Client: What is the target?

Consultant: A dinitrogenase iron-molybdenum cofactor biosynthesis domain-containing protein from a Deltaproteobacteria bacterium, possibly just one domain of it.

Client: The target sequence is MVGKMSETVVAIPEFNGIVAPRLDCASKIIIAHLQNGQIKDKQELNLNNVNPYQLIGILTEKGVQKVICYHLCRRDWYSLRANGIEVMARISGNVEEILKNLAAGKLSTSNAIPFWRKGTDGICRGKGRSRRGRRGRRWEQD

The starting binder, a nanobody, is QVQLQESGGGLVQAGGSLRLSCAASGSISSINGMGWYRQAPGKQREFVAISLPRSTNYAGSVKGRFTISRDNAKNTVYLQMNSLEPEDTAVYYCNVFTELGEYWGQGTQVTVSA

The predicted pose of the binder on its target:
Amino acid sequence: MVGKMSETVVAIPEFNGIVAPRLDCASKIIIAHLQNGQIKDKQELNLNNVNPYQLIGILTEKGVQKVICYHLCRRDWYSLRANGIEVMARISGNVEEILKNLAAGKLSTSNAIPFWRKGTDGICRGKGRSRRGRRGRRWEQD
Amino acid sequence: QVQLQESGGGLVQAGGSLRLSCAASGSISSINGMGWYRQAPGKQREFVAISLPRSTNYAGSVKGRFTISRDNAKNTVYLQMNSLEPEDTAVYYCNVFTELGEYWGQGTQVTVSA
């Protein structure tokens, strides 16, 4: 139906045109508006001075409905879901191509894809690290 | 796999109330959160409410009118909807999520007549 004008707003952490390896280490996020099979608008957000709480607030204010990423830590996953933002994880590759595929309805996920297999997969390593971070290796949370 | 069964939908007059239920079954030992989304005809699915172990959040349009609650012993989430308005008319979907993924119910229709 032509009158079905629903807009999808997505965010993708990005590095050099590619999905960033980890959301918690990303320095840039792309926020894209998709409608009628097309990318209608894109904007870049610099994350260098944005803590995790600020990021969630910005994504919510901008109406982001989905985050597409490769890896994310448990803190970020829970924060996104707590604010009603869906997560498509284990997605990699060229950001522009991913956006085009999503707009065309060609990108999907399985309900049961594990985000964290075991060990320290879910531990945050980036922004919002422990104040003990003189060594800076990983979060003590979770 | 987790299976979800919603119930409690129906037709109600504006100003009325409904209570939705969603029971989770199957491989449910690791449920981290449960919530509700809704989709009106011709619109995208939108967030309604979520219950996490230490927090609850609502969409602005339903805050103060809707209340989410959980019965962890029964792995069931409820949505008490008060002061219903015609704009609340939608299919309501239960959403359950774990560290391993998320699951959606088939939906239950809520229709609010003027």

Where is the site?

Consultant: Numbering each chain sequentially, it covers the target's helical stretch from Arg74 to Asn83, the following strand with Glu86, and the loop from Asn111 to Trp116. Every structure and binding effect here is computed, not measured.

Client: Could G101V+E102D weaken the interaction? In the binder's CDR3, Gly101 grazes target Ile113, and Glu102 forms a salt bridge with target Arg81.

Consultant: Unlikely; it is predicted to strengthen it greatly. Val101 packs against target Asn111, Asp102 keeps the bridge, and binder Phe47 and Trp104 gain contacts. Added nonpolar surface and a shorter acid may seat the loop better, though their shares are inseparable. This becomes the parent sequence.

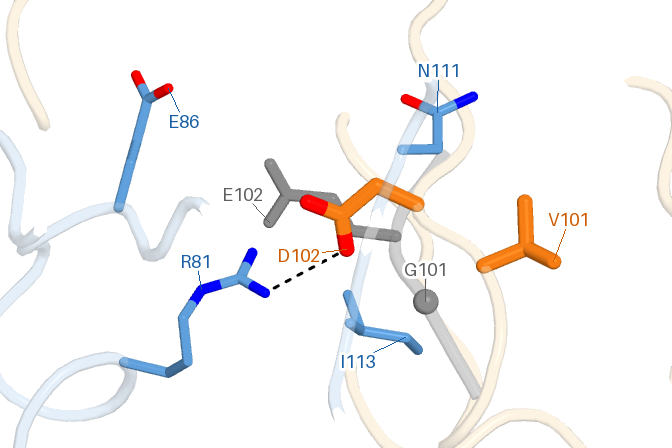
G101V+E102D beside target Arg81, Glu86, Asn111 and Ile113, with old side chains gray, new ones orange and target residues blue. Each close-up shows one of several predicted models, with close polar atoms joined by dashes; the description keeps to bonds found in a majority of the models.

Client: Does N32A+D102Q retain less affinity than the parent sequence? Asn32 in CDR1 hydrogen-bonds to target Tyr78, and Asp102 pairs with target Arg81.

Consultant: Yes, far less is predicted, and no reliable binding mode emerges. Alanine cannot make that hydrogen bond and glutamine has no charge; either loss could matter.

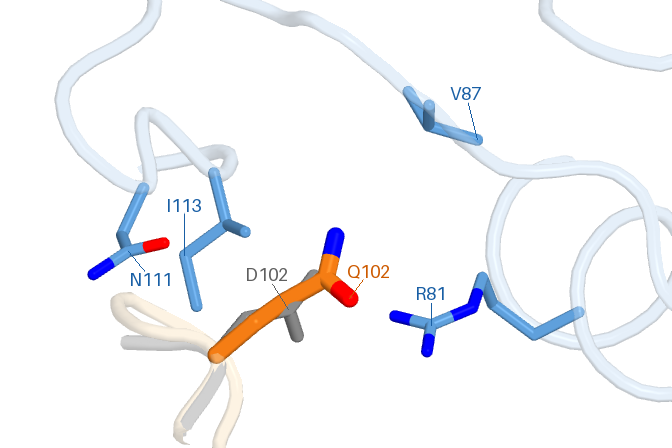
D102Q overlaid on the parent's pose, near target Arg81 and Asn111.

Client: Does L52S+F97Y+D102V strengthen or weaken the complex? Leu52 in CDR2 rests on target Ala82, Phe97 in CDR3 on target Trp77 and Arg81, and Asp102 bridges to that arginine.

Consultant: It weakens the modelled complex severely, leaving the placement uncertain. Making two hydrophobic contacts more polar while removing the acid probably costs too much.

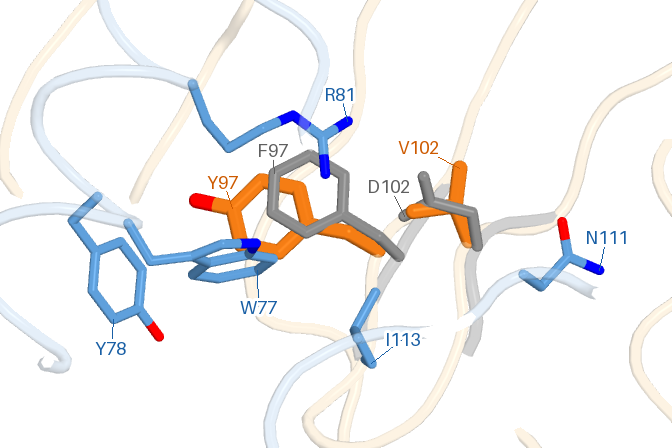
F97Y and D102V overlaid on the parent's pose, near target Trp77, Tyr78 and Arg81.

Client: Does L52G+S55T+D102E make the binder bind better? Leu52 contacts target Ala82, Ser55 in CDR2 has no steady partner, and Asp102 pairs with target Arg81.

Consultant: No, predicted binding is worse, and the binder shifts. Glu102 keeps the bridge and reaches target Trp77 and Tyr78, but Gly52 and Thr55 only brush the target. Binder Phe97 leaves target Trp77, and binder Leu100 leaves target Phe115. Lost hydrophobic packing may outweigh the new contacts.

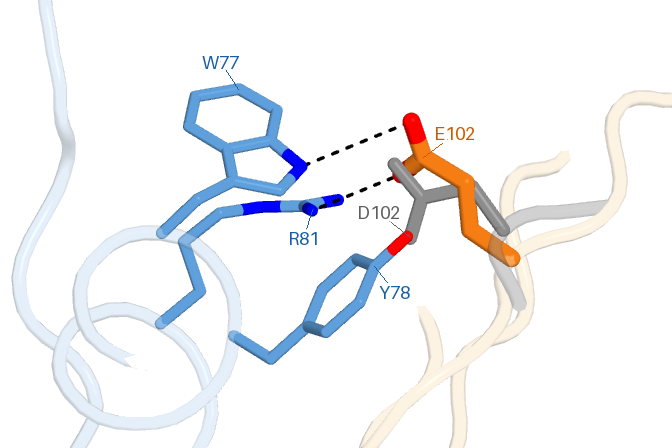
D102E with target Trp77, Tyr78 and Arg81, the old binder overlaid on the new pose.

Client: Is E99M+V101P+D102T likely to hurt the interaction? In CDR3, Glu99 pairs with target Arg74 and lies against target Trp116, Val101 touches target Asn111, and Asp102 pairs with target Arg81.

Consultant: Yes, it likely hurts badly; the model finds no dependable arrangement. Both acids facing target arginines are gone, and proline may also distort the loop.

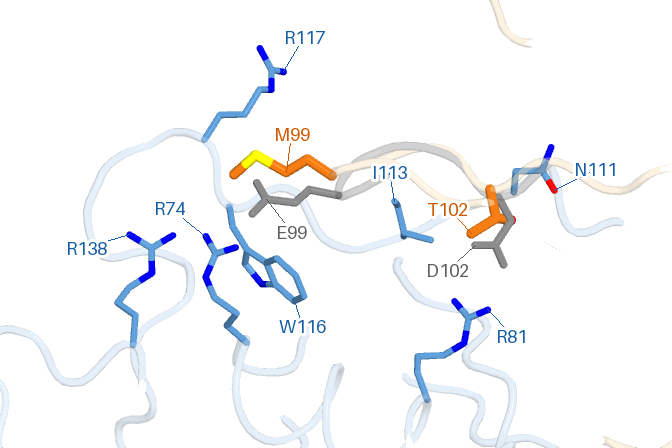
E99M and D102T overlaid on the parent's pose, near target Arg74, Arg81 and Trp116.

Client: Does N32D+S55I+T98S enhance binding? Asn32 hydrogen-bonds to target Tyr78, Ser55 lacks a lasting contact, and Thr98 in CDR3 skims target Trp77.

Consultant: Yes, the predicted enhancement is large. On the target, Asp32 now packs against Trp77, Ile55 against Tyr78 and Ala82, and Ser98 against Ile113. Binder Glu99 adds a hydrogen bond to the backbone of target Phe115. Isoleucine plausibly covers a hydrophobic patch while the smaller serine lets CDR3 settle, but neither is tested alone. This is the new parent sequence.

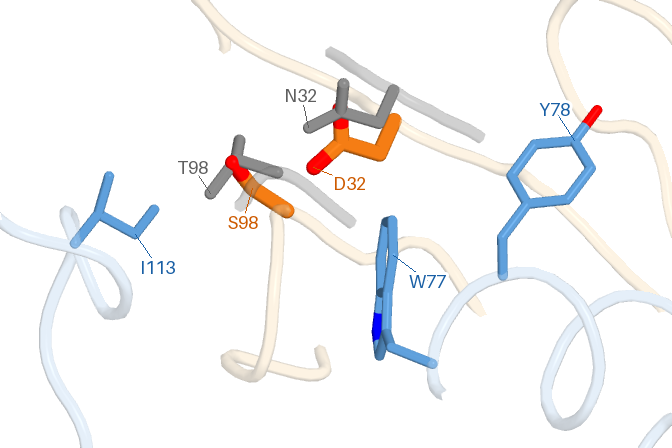
N32D and T98S with target Trp77, Tyr78 and Ile113.

Client: Could R54L+F97S weaken the interaction? Arg54 in CDR2 grazes target Tyr78, and Phe97 lies against target Trp77 and Arg81.

Consultant: Yes, it likely weakens it greatly. Leu54 finds no steady partner. Ser97 still touches target Trp77 and hydrogen-bonds to target Arg81, but binder Glu99 loses its salt bridge and binder Ile55 leaves target Tyr78. A small hydroxyl probably cannot replace the ring's broad surface.

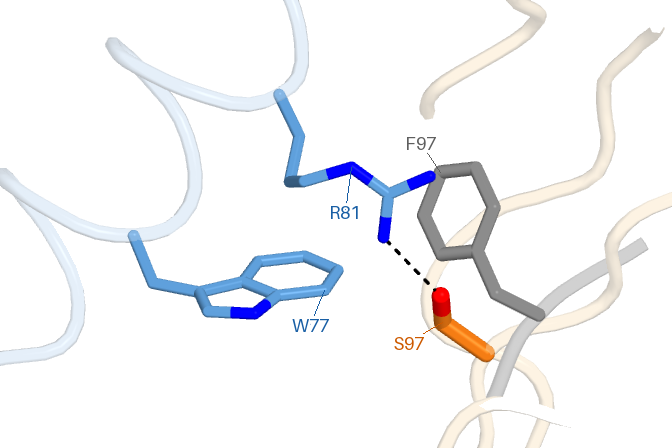
F97S with target Trp77 and Arg81.

Client: Does D32E+I50F retain less affinity than the parent sequence? Asp32 sits against target Trp77, and Ile50 in CDR2 against target Ala82.

Consultant: Yes, much less is expected, with no trustworthy pose. Both side chains grow, so crowding against the target helix is a possible cause.

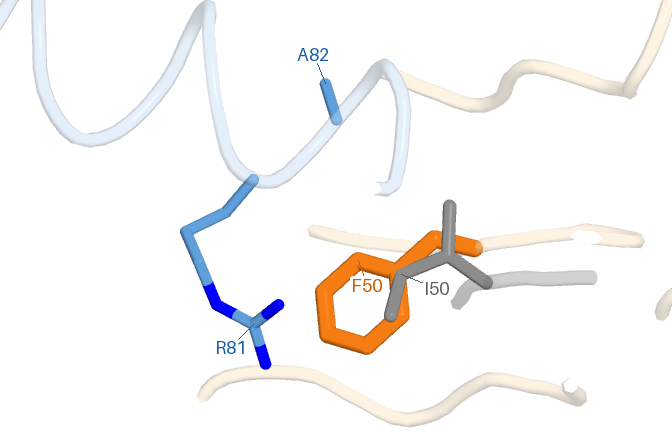
I50F with target Arg81 and Ala82.

Client: Does P53I+F97D strengthen or weaken the complex? Pro53 in CDR2 lightly touches target Tyr78, and Phe97 covers target Trp77 and Arg81.

Consultant: It weakens the predicted complex sharply, and the binder cannot be placed reliably. An acid near arginine sounds attractive, but here it would sacrifice aromatic packing. Losing proline may also loosen CDR2.

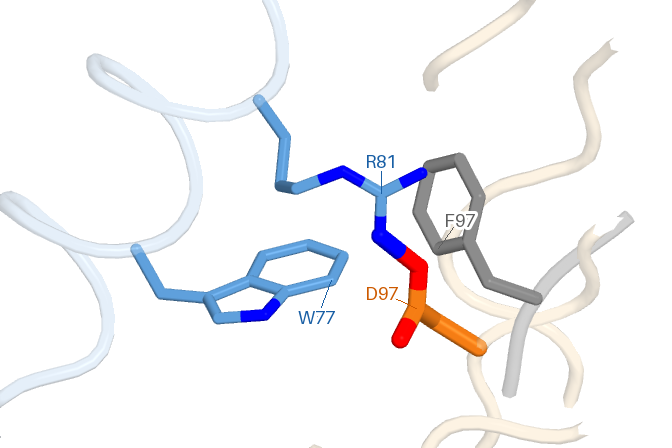
F97D with target Trp77 and Arg81.

Client: Does S30L+R54V+L100F improve binding? Ser30 in CDR1 has no regular contact, and Arg54 brushes target Tyr78. Leu100 in CDR3 nestles among target Trp77, Val87, Ala89, Asn111, Phe115 and Trp116.

Consultant: No, computed binding is far worse. Leu30 and Val54 make no steady contact. Phe100 reaches target Leu72 but loses target Val87 and Asn111, and binder Glu99 parts from target Arg74. The ring may suit this pocket poorly, although that bridge also disappears in R54L+F97S, so replacing Arg54 could contribute.

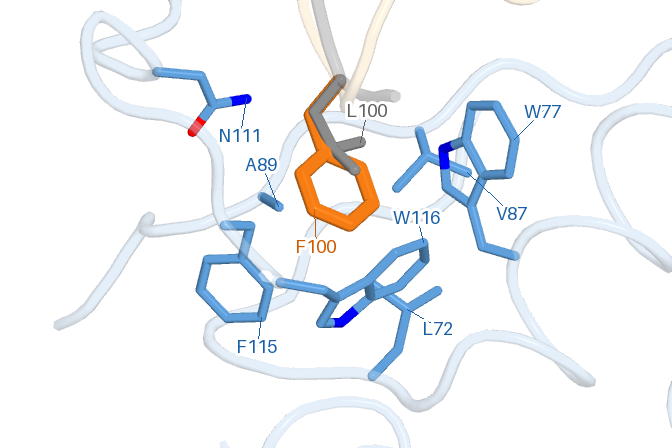
L100F among target Leu72, Trp77, Val87, Ala89, Asn111, Phe115 and Trp116.

Client: Is R54G+I55S+S98T likely to hurt the interaction? Arg54 skims target Tyr78, Ile55 covers target Tyr78 and Ala82, and Ser98 meets target Ile113.

Consultant: Yes, the predicted harm is large. Gly54 has no stable contact, Ser55 only grazes target Ala82, and Thr98 trades target Ile113 for a faint touch on target Trp77. Binder Gln44 also loses its hydrogen bond to target Thr8. Two mutations undo earlier ones, suggesting that Ile55 or Ser98 matters, though Arg54's removal clouds this.

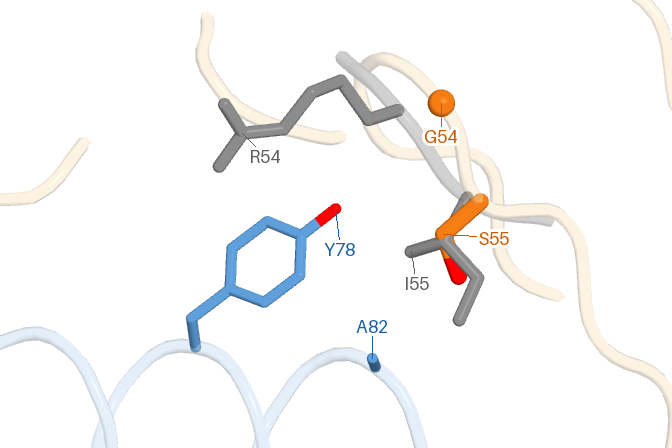
R54G and I55S with target Tyr78 and Ala82.

Client: Does S98I+D102Y enhance binding? Ser98 touches target Ile113, while Asp102 pairs with target Arg81 but sits near the like charge of target Glu86.

Consultant: No, it greatly reduces predicted binding, and no convincing complex forms. Any relief from repulsion seems insufficient to offset losing the salt bridge and adding bulk at both positions.

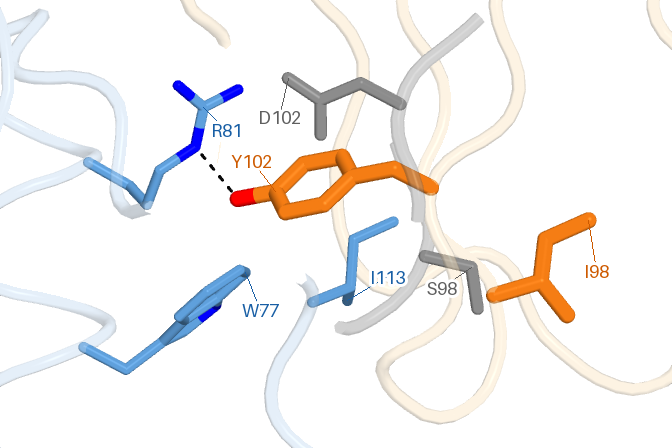
S98I and D102Y with target Trp77, Arg81 and Ile113.

Client: Could I50F+R54N+D102F weaken the interaction? Ile50 meets target Ala82, Arg54 grazes target Tyr78, and Asp102 bridges to target Arg81.

Consultant: Yes, probably by a wide margin, with the modelled pose left in doubt. Phenylalanine may crowd position 50, and at 102 it offers the arginine no countercharge.

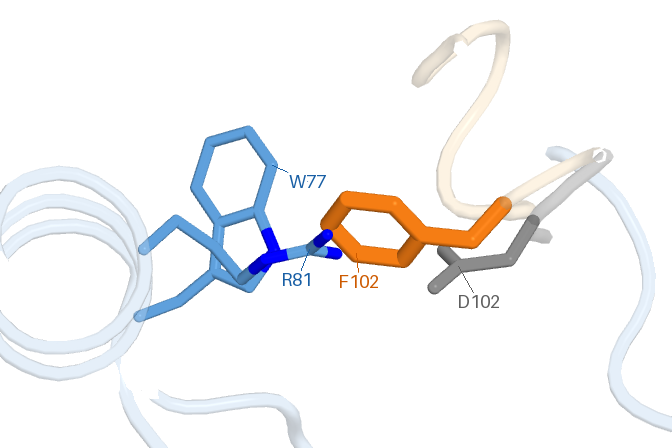
D102F overlaid on the parent's pose, near target Trp77 and Arg81.

Client: Does I50L+L52E+L100P retain less affinity than the parent sequence? Ile50 touches target Ala82, Leu52 spans target Tyr78, Arg81 and Ala82, and Leu100 fills the pocket by target Trp77 and Phe115.

Consultant: Yes, far less is predicted, without a credible placement. Glutamate puts charge on a largely nonpolar contact, and proline probably underfills the pocket. The subtler I50L cannot be judged separately.

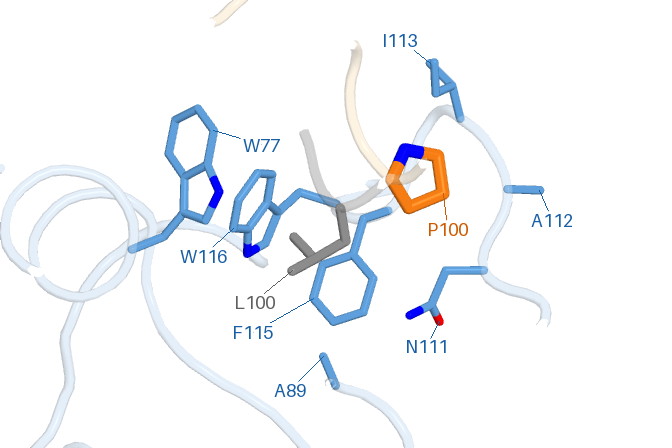
L100P overlaid on the parent's pose, near target Trp77, Ala89, Phe115 and Trp116.

Client: Does N95Y+F97W strengthen or weaken the complex? In CDR3, Asn95 hydrogen-bonds to target Arg81, and Phe97 packs against that arginine and target Trp77.

Consultant: It weakens the computed complex greatly, leaving no well-defined pose. Two larger side chains may overfill the space around the arginine and cost its hydrogen bond.

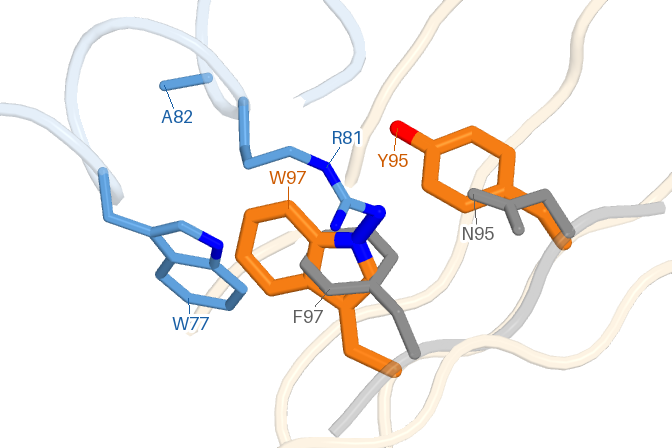
N95Y+F97W with target Trp77, Arg81 and Ala82.

Client: Does S98T+D102Q make the binder bind better? Ser98 rests on target Ile113, and Asp102 pairs with target Arg81.

Consultant: No, predicted binding is much worse. Gln102 hydrogen-bonds to target Arg81 and makes a backbone hydrogen bond with target Asn111, but Thr98 has no steady contact. Binder Asp32 moves from target Trp77 to Tyr78, and binder Leu52 loses packing. Neutral hydrogen bonds probably cannot replace the charge pair, and threonine's extra methyl may unsettle the loop.

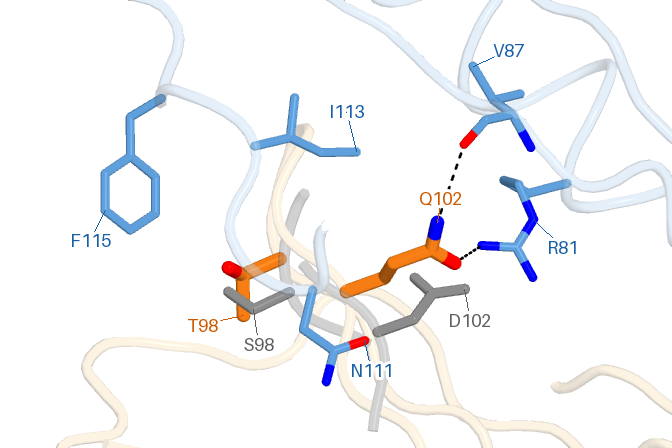
S98T+D102Q with target Arg81, Asn111, Ile113 and Phe115.

Client: Which design is best overall?

Consultant: The one carrying N32D+S55I+T98S+G101V+E102D, predicted to bind far better than the start, with a confidently modelled interface.

Its sequence is QVQLQESGGGLVQAGGSLRLSCAASGSISSIDGMGWYRQAPGKQREFVAISLPRITNYAGSVKGRFTISRDNAKNTVYLQMNSLEPEDTAVYYCNVFSELVDYWGQGTQVTVSA

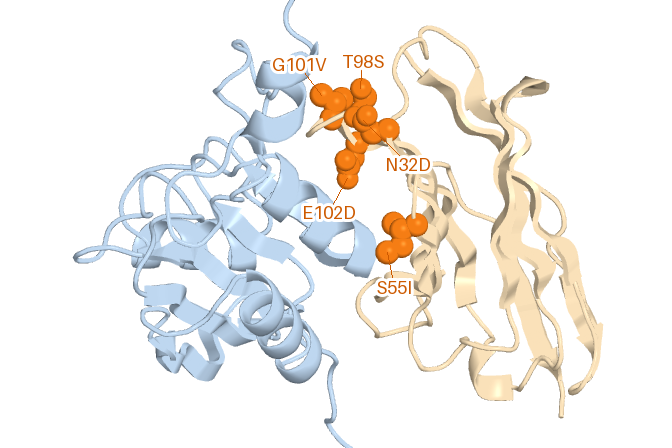
The whole final complex, target pale blue and binder pale orange, with side chains that differ from the start as orange spheres.

Client: What does this target want from a binder?

Consultant: The predictions favor acids facing its arginines and closely fitted hydrophobic groups around its helix, though mutations always come in groups, so individual preferences are inferred.

Target Arg81 is central, held by binder Asp102, Asn95 and Phe97, while target Arg74 pairs with binder Glu99. Binder Leu100 fills the pocket by target Trp77 and Phe115, flanked by a small Ser98 and a nonpolar Val101 against target Ile113. Binder Ile50, Leu52 and Ile55 supply aliphatic cover around target Ala82, and Asp32 sits against target Trp77. In the framework, Tyr37, Phe47 and Arg45 hold the target's stretch from Asn83 to Glu86.

The predictions argue against neutralizing 102, replacing Phe97 or Leu100, enlarging 50 or 98, and stripping hydrophobic bulk from 52 or 55. They also favor keeping Arg54, for reasons its faint contact does not explain.